# Substitutions in an antibody Fv modelled against a RusA family endodeoxyribonuclease

The surface covered by the binder comprised a strand, parts of two helices and an adjoining loop of the target, a RusA family crossover junction endodeoxyribonuclease from Roseobacteraceae. The binder was an antibody Fv. All structures and binding outcomes were estimated computationally, and none was measured.

Target sequence: MNDDVFHEVTLPLEFMVSGTPVSLQGSPKSKSAWKQEVRKAVHATVPEGAWLFEHKISVTIYDFPADTPAGDVDNIVKVILDAMNGTVYADDNQVARVAVQRFLPEEVANFTDPPNVVAKAMAIGDPPFVFIRVSDDPIGEAQ

Starting Fv: VH: QVQLVQSGAELKKPGSSVKVSCKASGYTFTSSFVNWVKQAPGQGLEWIGRIGFNTGKTHYNQDFKDKATLTVDKSTNTAYMELSSLRSEDTAVYYCAREENNYITDWGQGTLVTVSS VL: DIQMTQSPSTLSASVGDRVTITCKASENINNDLSWYQQKPGKAPKLLIYGASRLQTGVPSRFSGSGSGTDFTLTISSLQPDDFATYYCGQLSSPLWTFGQGTKVEVK

Computed backbone of the complex, before any changes:
Amino acid sequence: MNDDVFHEVTLPLEFMVSGTPVSLQGSPKSKSAWKQEVRKAVHATVPEGAWLFEHKISVTIYDFPADTPAGDVDNIVKVILDAMNGTVYADDNQVARVAVQRFLPEEVANFTDPPNVVAKAMAIGDPPFVFIRVSDDPIGEAQ
Amino acid sequence: QVQLVQSGAELKKPGSSVKVSCKASGYTFTSSFVNWVKQAPGQGLEWIGRIGFNTGKTHYNQDFKDKATLTVDKSTNTAYMELSSLRSEDTAVYYCAREENNYITDWGQGTLVTVSS
Amino acid sequence: DIQMTQSPSTLSASVGDRVTITCKASENINNDLSWYQQKPGKAPKLLIYGASRLQTGVPSRFSGSGSGTDFTLTISSLQPDDFATYYCGQLSSPLWTFGQGTKVEVK
């Protein structure tokens, strides 16, 4: 056994999930399908053999819809967090901070000089998608 | 099982244009970008530009903004690159490439475009 | 634009050798660096993403390290299949740039 073959997951962990996030009010099947998409994106970003974080974390969610969504932005949070439970972290009580922000297409089109994390999200995704950042900074990108 | 299949080799005269296709299979429409990359004989990789498959939004290397035009056809799951006003220095293999999460995960097999008088 | 400088440009090596290739970015790119392998007449292939994360199906003799501006690709024991040209690449929103390449050839 060689400990240097295990890949430690480095925070921040950042990835996009393609598609329109399913709200808490969605059907069980649509929620399950969306959770599977989140988990696939996690696995594509996290090395094989990596382990779950066991300390407090901060989760930032940027939602980039293709058009104006019908539902409230906070309705997408729980399903995403549930998908990461068991793949990124072991227990929901580890999530000390959640930030969620929706960026409508017209806002993105007129956005000059966005903050670095938002600029990165806008660079890697073509709407609709969700960008997820997991960090161990209790302040996160709020400053 | 993502596969990117490009159109075949082209032999062109100076001053003409060429349109290279890149058909994706093994996935549904995604929120990722399709990139185009030039590799001249014996040279490295040179990024041309990219196009968002859902929105058609484009970004170009400044050196190619007057040379290349990128388009997509969502109904056929195909991306296109058109090169205009061809010159001998445009002779190269051109790759399409699928971007996922800040990395290029899949490459087409390449299309040789030869420009000779 | 961020410039990516690879060294060496060409490297002669024998099967079994430990091979090290470096890539230097003109600005801090955190860990947003990927490595690609290209064999003659073939398309490039993703080896390493996130500076150090091995793509599925890539042999464990390949590894990546570094962050910020200085990055390294290592082949711990070169195999006949590893004679190829290697490129680093990065996306600096919204522009891609690649290193000029490192050709690993038979000594």

Numbering runs sequentially along each chain. Binder residues are marked VH or VL, and all others belong to the target. Each mutant was made from, and compared with, the best design so far, termed the parent.

## Mutant 1

For VL N31→T + VL L91→I, predicted binding moved downward. In the parent, VL N31 in CDR-L1 only grazed target T10, and VL L91 in CDR-L3 had no stable contact. The mutant yielded no reliable pose, and these sparse contacts did not explain the loss.

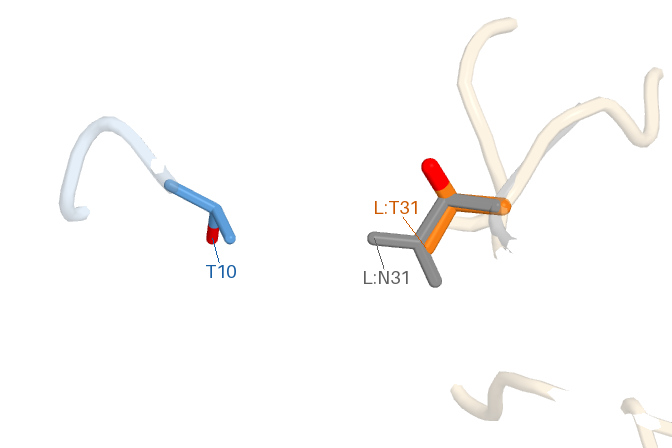
VL N31→T near target T10, overlaid on the parent pose, with the old side chain gray, the new one orange and target residues blue. Dashes in these pictures mark polar contacts in a single prediction; the text follows the consensus of the predictions, so the two can differ.

## Mutant 2

The predicted outcome of VH G52→F + VH N101→S was a loss of binding. VH G52 in CDR-H2 had lightly touched target D126, while VH N101 in CDR-H3 had rested on F15 and hydrogen-bonded to the M16 backbone. No dependable pose emerged. Either crowding by phenylalanine or the shorter reach of serine could have been responsible.

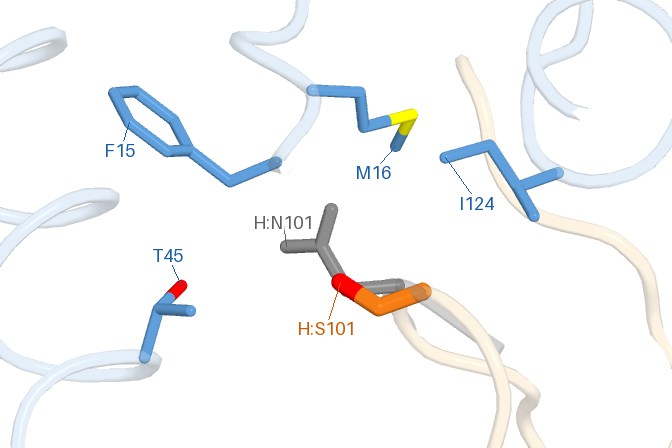
VH N101→S overlaid on the parent pose, with target F15, M16, T45 and I124.

## Mutant 3

For VH G52→S alone, predicted binding was lower, again without a reliable pose. In the parent, the neighbouring VH F53, N54 and T55 all hydrogen-bonded to target D126 through their backbones. Since even serine was disfavored, this turn may have needed glycine's small size or backbone freedom.

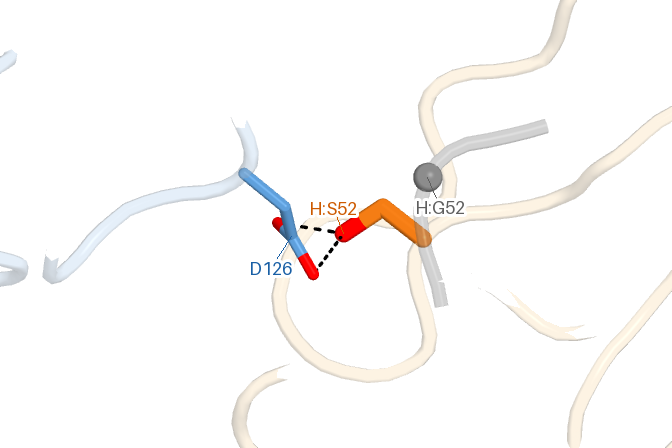
VH G52→S beside target D126.

## Mutant 4

With VH N102→F + VL S93→Y, the Fv was expected to bind much more tightly. At VH 102 in CDR-H3, marginal contact with target K120 and I124 became firm packing. At VL 93 in CDR-L3, serine had only brushed A123, whereas tyrosine lay against K120 and A123.

Both rings plausibly buried nonpolar helix surface, including the lysine's hydrocarbon stem, although their contributions could not be separated. VH N101 also gained contact with I124. This mutant became the parent.

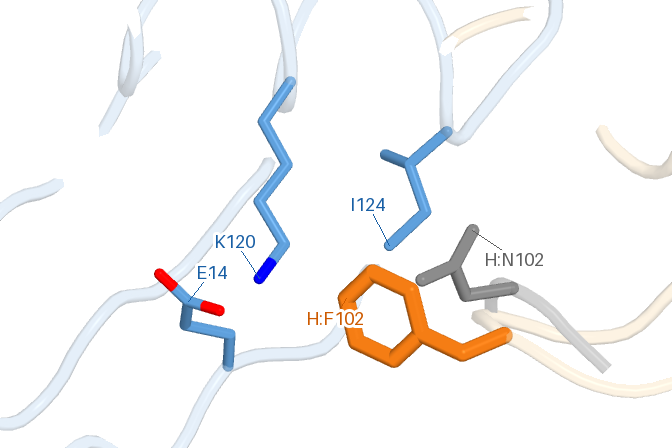
VH N102→F with target E14, K120 and I124.

## Mutant 5

VH F102→V + VL P94→V lowered the computed affinity. Valine at VH 102 lost the ring's contacts with target K120 and I124, presumably for lack of reach. Valine at VL 94 in CDR-L3 settled against A123, which proline had scarcely met. The pose also shifted, drawing VH S31 away from M16 and S18.

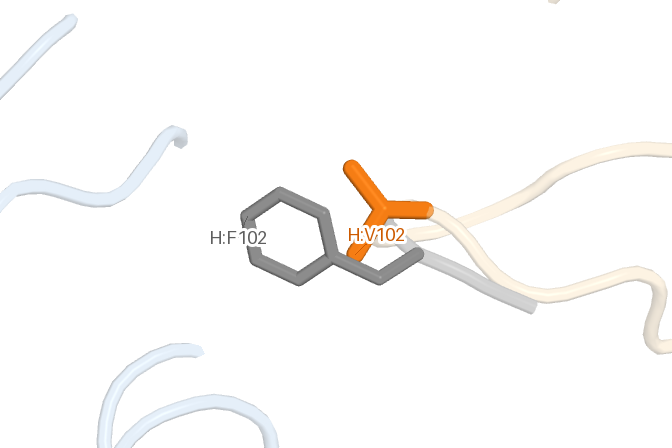
VH F102→V, with the parent overlaid on the new pose and no target residue close enough to draw.

## Mutant 6

VL N31→Y + VL L54→F sent predicted binding downward. Tyrosine exchanged a glancing contact with target T10 for packing against P47, while VL 54 in CDR-L2 made no stable contact with either side chain. The Fv moved, gaining some contacts but losing those of VH S31 with M16, VH N54 with P127 and VH N101 with F15. The exchange appeared unfavorable overall.

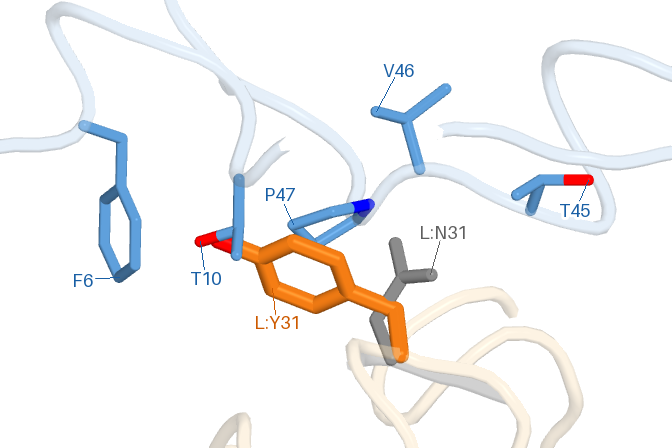
VL N31→Y, with the parent overlaid on the new pose, near target T10, T45 and P47.

## Mutant 7

The modelled outcome of VL Y49→R + VL Y93→F was no real change in binding. At framework position VL 49, arginine hydrogen-bonded to the backbone of target A44, replacing slight contact with A44 and T45. Phenylalanine at VL 93 still covered K120 and A123, suggesting that the ring mattered more than the hydroxyl. The parent was retained.

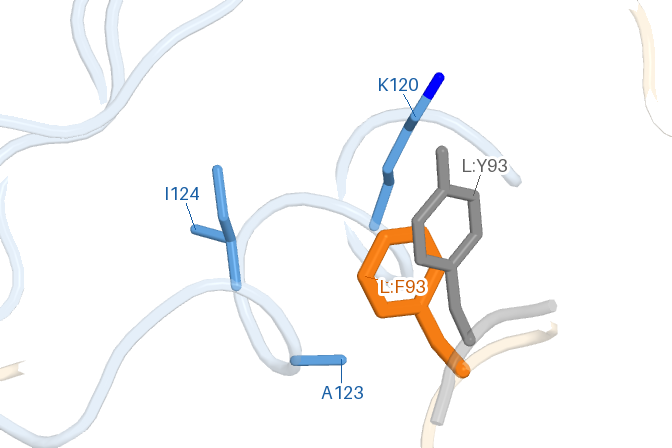
VL Y93→F with target K120, A123 and I124.

## Mutant 8

For VH N101→W + VH Y103→V, both in CDR-H3, predicted binding was far lower. The asparagine had contacted target F15 and I124 and bonded to the M16 backbone, while the tyrosine had only skimmed A44. No credible pose was obtained. Tryptophan may have been unable to mimic the small amide, but the valine could also have contributed.

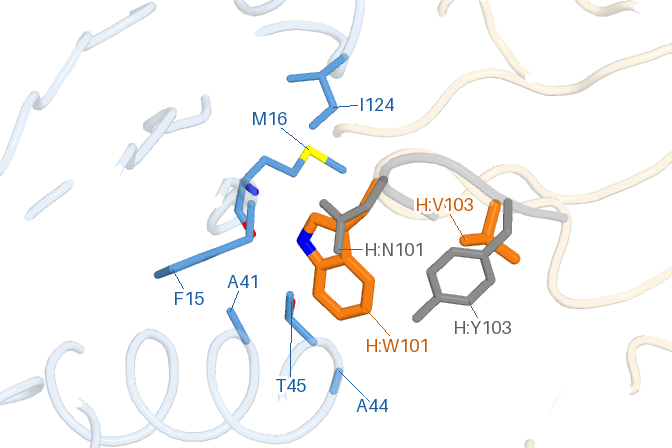
VH N101→W + VH Y103→V overlaid on the parent pose, with target F15, M16, A44 and I124.

## Mutant 9

With VH N101→I + VL Y93→W, the Fv was expected to bind much less tightly, and it had no reliable pose. Isoleucine could not supply a side-chain hydrogen bond to target M16, and tryptophan may have fitted poorly against K120 and A123. All three replacements of VH N101 accompanied losses, though none was tested alone.

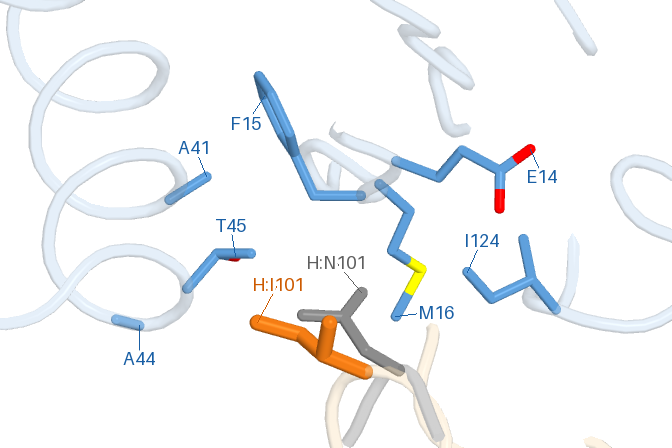
VH N101→I overlaid on the parent pose, with target F15, M16 and I124.

## Mutant 10

VH I104→A + VL N30→D raised the computed affinity. Neither position, in CDR-H3 and CDR-L1 respectively, made stable target contact before or after. VH F102 gained packing against target A123, hinting at a loop adjustment, but the contacts offered no direct explanation. Both substitutions were carried forward.

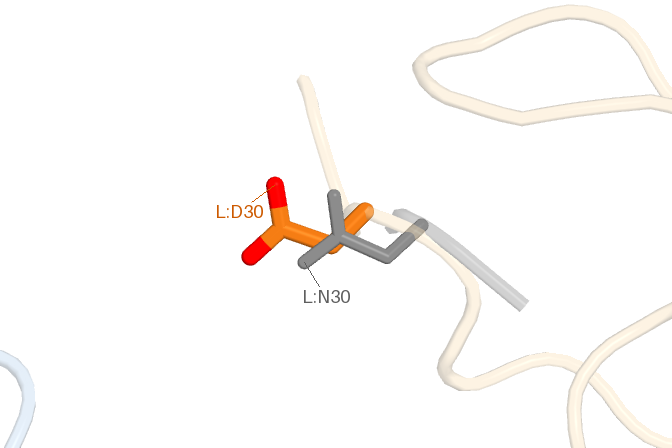
VL N30→D, with no target residue close enough to draw.

## Mutant 11

For VH E99→F in CDR-H3, predicted binding moved upward. Glutamate had made no stable contact, whereas phenylalanine packed against target I124, probably a better match for this hydrophobic side chain.

The pose shifted, bringing VH T28 onto K40 and VH F29 onto M16 and V17, with VH F102 lying among M16, V117, I124 and F131. VH S31 lost contact with M16 and VH N101 with F15. This mutant became the parent.

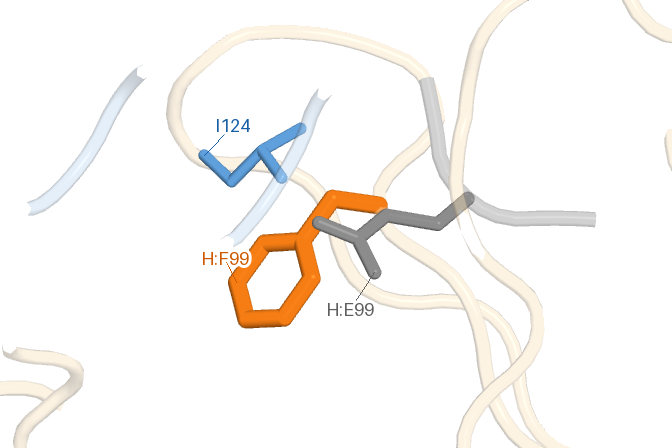
VH E99→F beside target I124.

## Mutant 12

The predicted outcome of VH N54→D + VH F99→L was a large loss of binding. Aspartate in CDR-H2 kept its backbone bond to target D126 but lost asparagine's bonds to the D126 and P127 backbone and its packing on P127. It also placed a negative charge beside D126, a likely source of repulsion. Leucine still reached I124, but VH T28 and VH F29 lost their contacts with K40, M16 and V17.

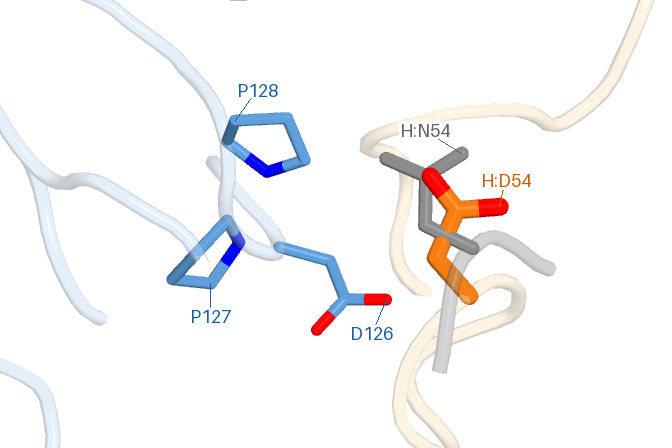
VH N54→D with target D126, P127 and P128.

## Mutant 13

For VH F33→V in CDR-H1, predicted binding was far lower. Phenylalanine had spanned target A123 to D126, with a backbone hydrogen bond to I124. Valine still touched I124, G125 and D126 but lost A123 and that bond, and VH T28 and VH F29 again lost contacts. The larger ring apparently helped seat the loop over the end of the target helix.

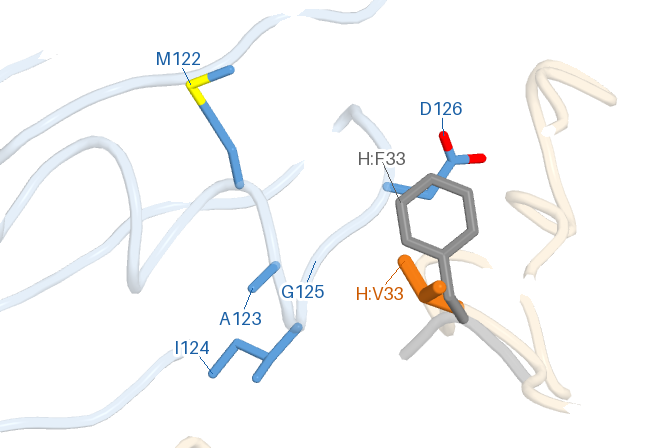
VH F33→V with target A123, I124, G125 and D126.

## Mutant 14

With VH F99→N + VH F102→V, the Fv was expected to bind much more weakly. Asparagine lost contact with target I124. VH F102 had packed against E14, M16, V117, K120, A121, I124 and F131, of which valine retained only E14 and I124, probably leaving the patch underfilled. The pose shifted, placing VL D32 near the similarly charged E14.

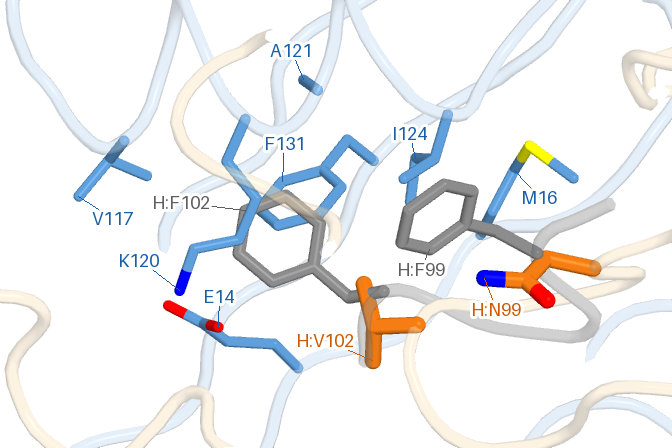
VH F99→N + VH F102→V with target E14, M16, K120, I124 and F131.

## Mutant 15

VH F99→V + VH F102→L sharply reduced the computed affinity. Valine still touched target I124, but leucine kept only K120 and I124 from the ring's broad footprint. The Fv again moved, bringing VL D32 near E14 and costing VH T28 and VH F29 contacts. Hydrophobicity without aromatic size and shape seemed insufficient for this pair.

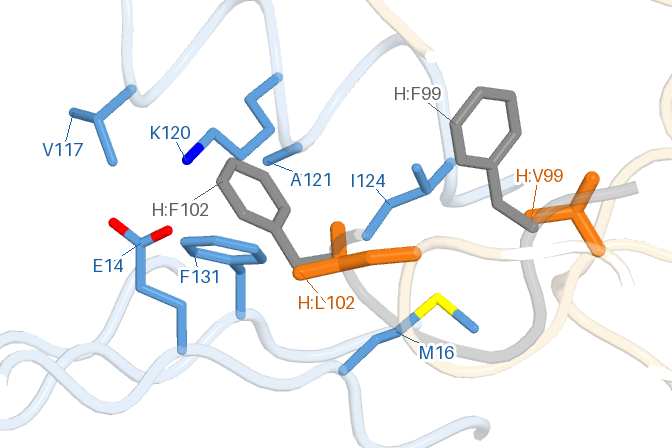
VH F99→V + VH F102→L with target M16, V117, K120, I124 and F131.

## Mutant 16

For VH F33→E + VH F99→A, predicted binding moved steeply downward, and no reliable pose was found. Two rings that had covered target I124 were removed together. Glutamate may also have been repelled by D126, which VH F33 had contacted.

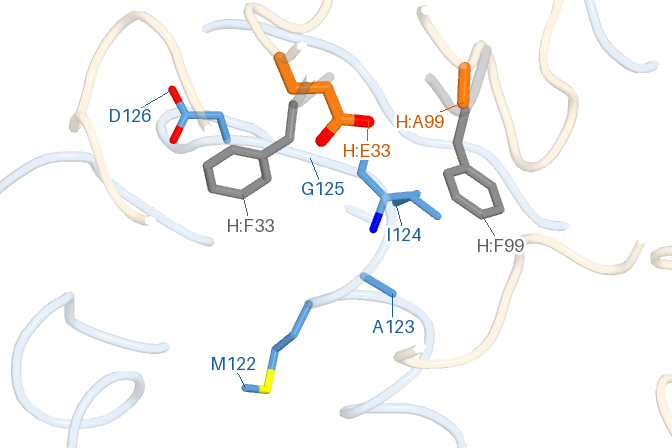
VH F33→E + VH F99→A with target A123, I124, G125 and D126.

## Best design and the target's preferences

The best design was mutant 11, carrying VH E99→F + VH N102→F + VH I104→A + VL N30→D + VL S93→Y. Its interface was modelled with confidence, and it was predicted to bind far better than the starting Fv.

Final Fv: VH: QVQLVQSGAELKKPGSSVKVSCKASGYTFTSSFVNWVKQAPGQGLEWIGRIGFNTGKTHYNQDFKDKATLTVDKSTNTAYMELSSLRSEDTAVYYCARFENFYATDWGQGTLVTVSS VL: DIQMTQSPSTLSASVGDRVTITCKASENIDNDLSWYQQKPGKAPKLLIYGASRLQTGVPSRFSGSGSGTDFTLTISSLQPDDFATYYCGQLSYPLWTFGQGTKVEVK

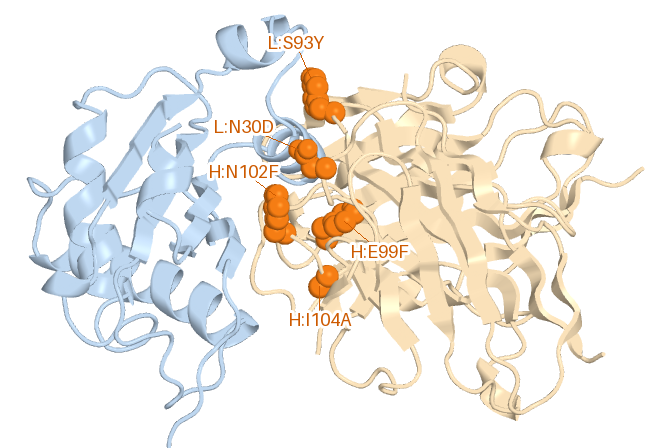
The final complex, with the target pale blue, the binder pale orange and side chains differing from the start shown as orange spheres.

The predictions favored aromatic cover of the target helix around K120, A123 and I124. Phenylalanines at VH 33, 99 and 102 surrounded I124, and tyrosine, or apparently phenylalanine, suited VL 93. VH F29 added packing on M16 and V17. Polar contacts bordered this core: VH T30 and VH S31 bonded to S18, VL D30 bonded to N116, and VL D32 formed a salt bridge with K120. At the D126 loop, the models favored glycine at VH 52 and a neutral hydrogen-bond donor at VH 54.

The predictions disfavored shrinking the three phenylalanines around I124, adding a side chain at VH 52 and placing acidic residues near D126. They also argued for retaining VH N101, although that evidence, like the evidence on acidic residues, came only from paired substitutions.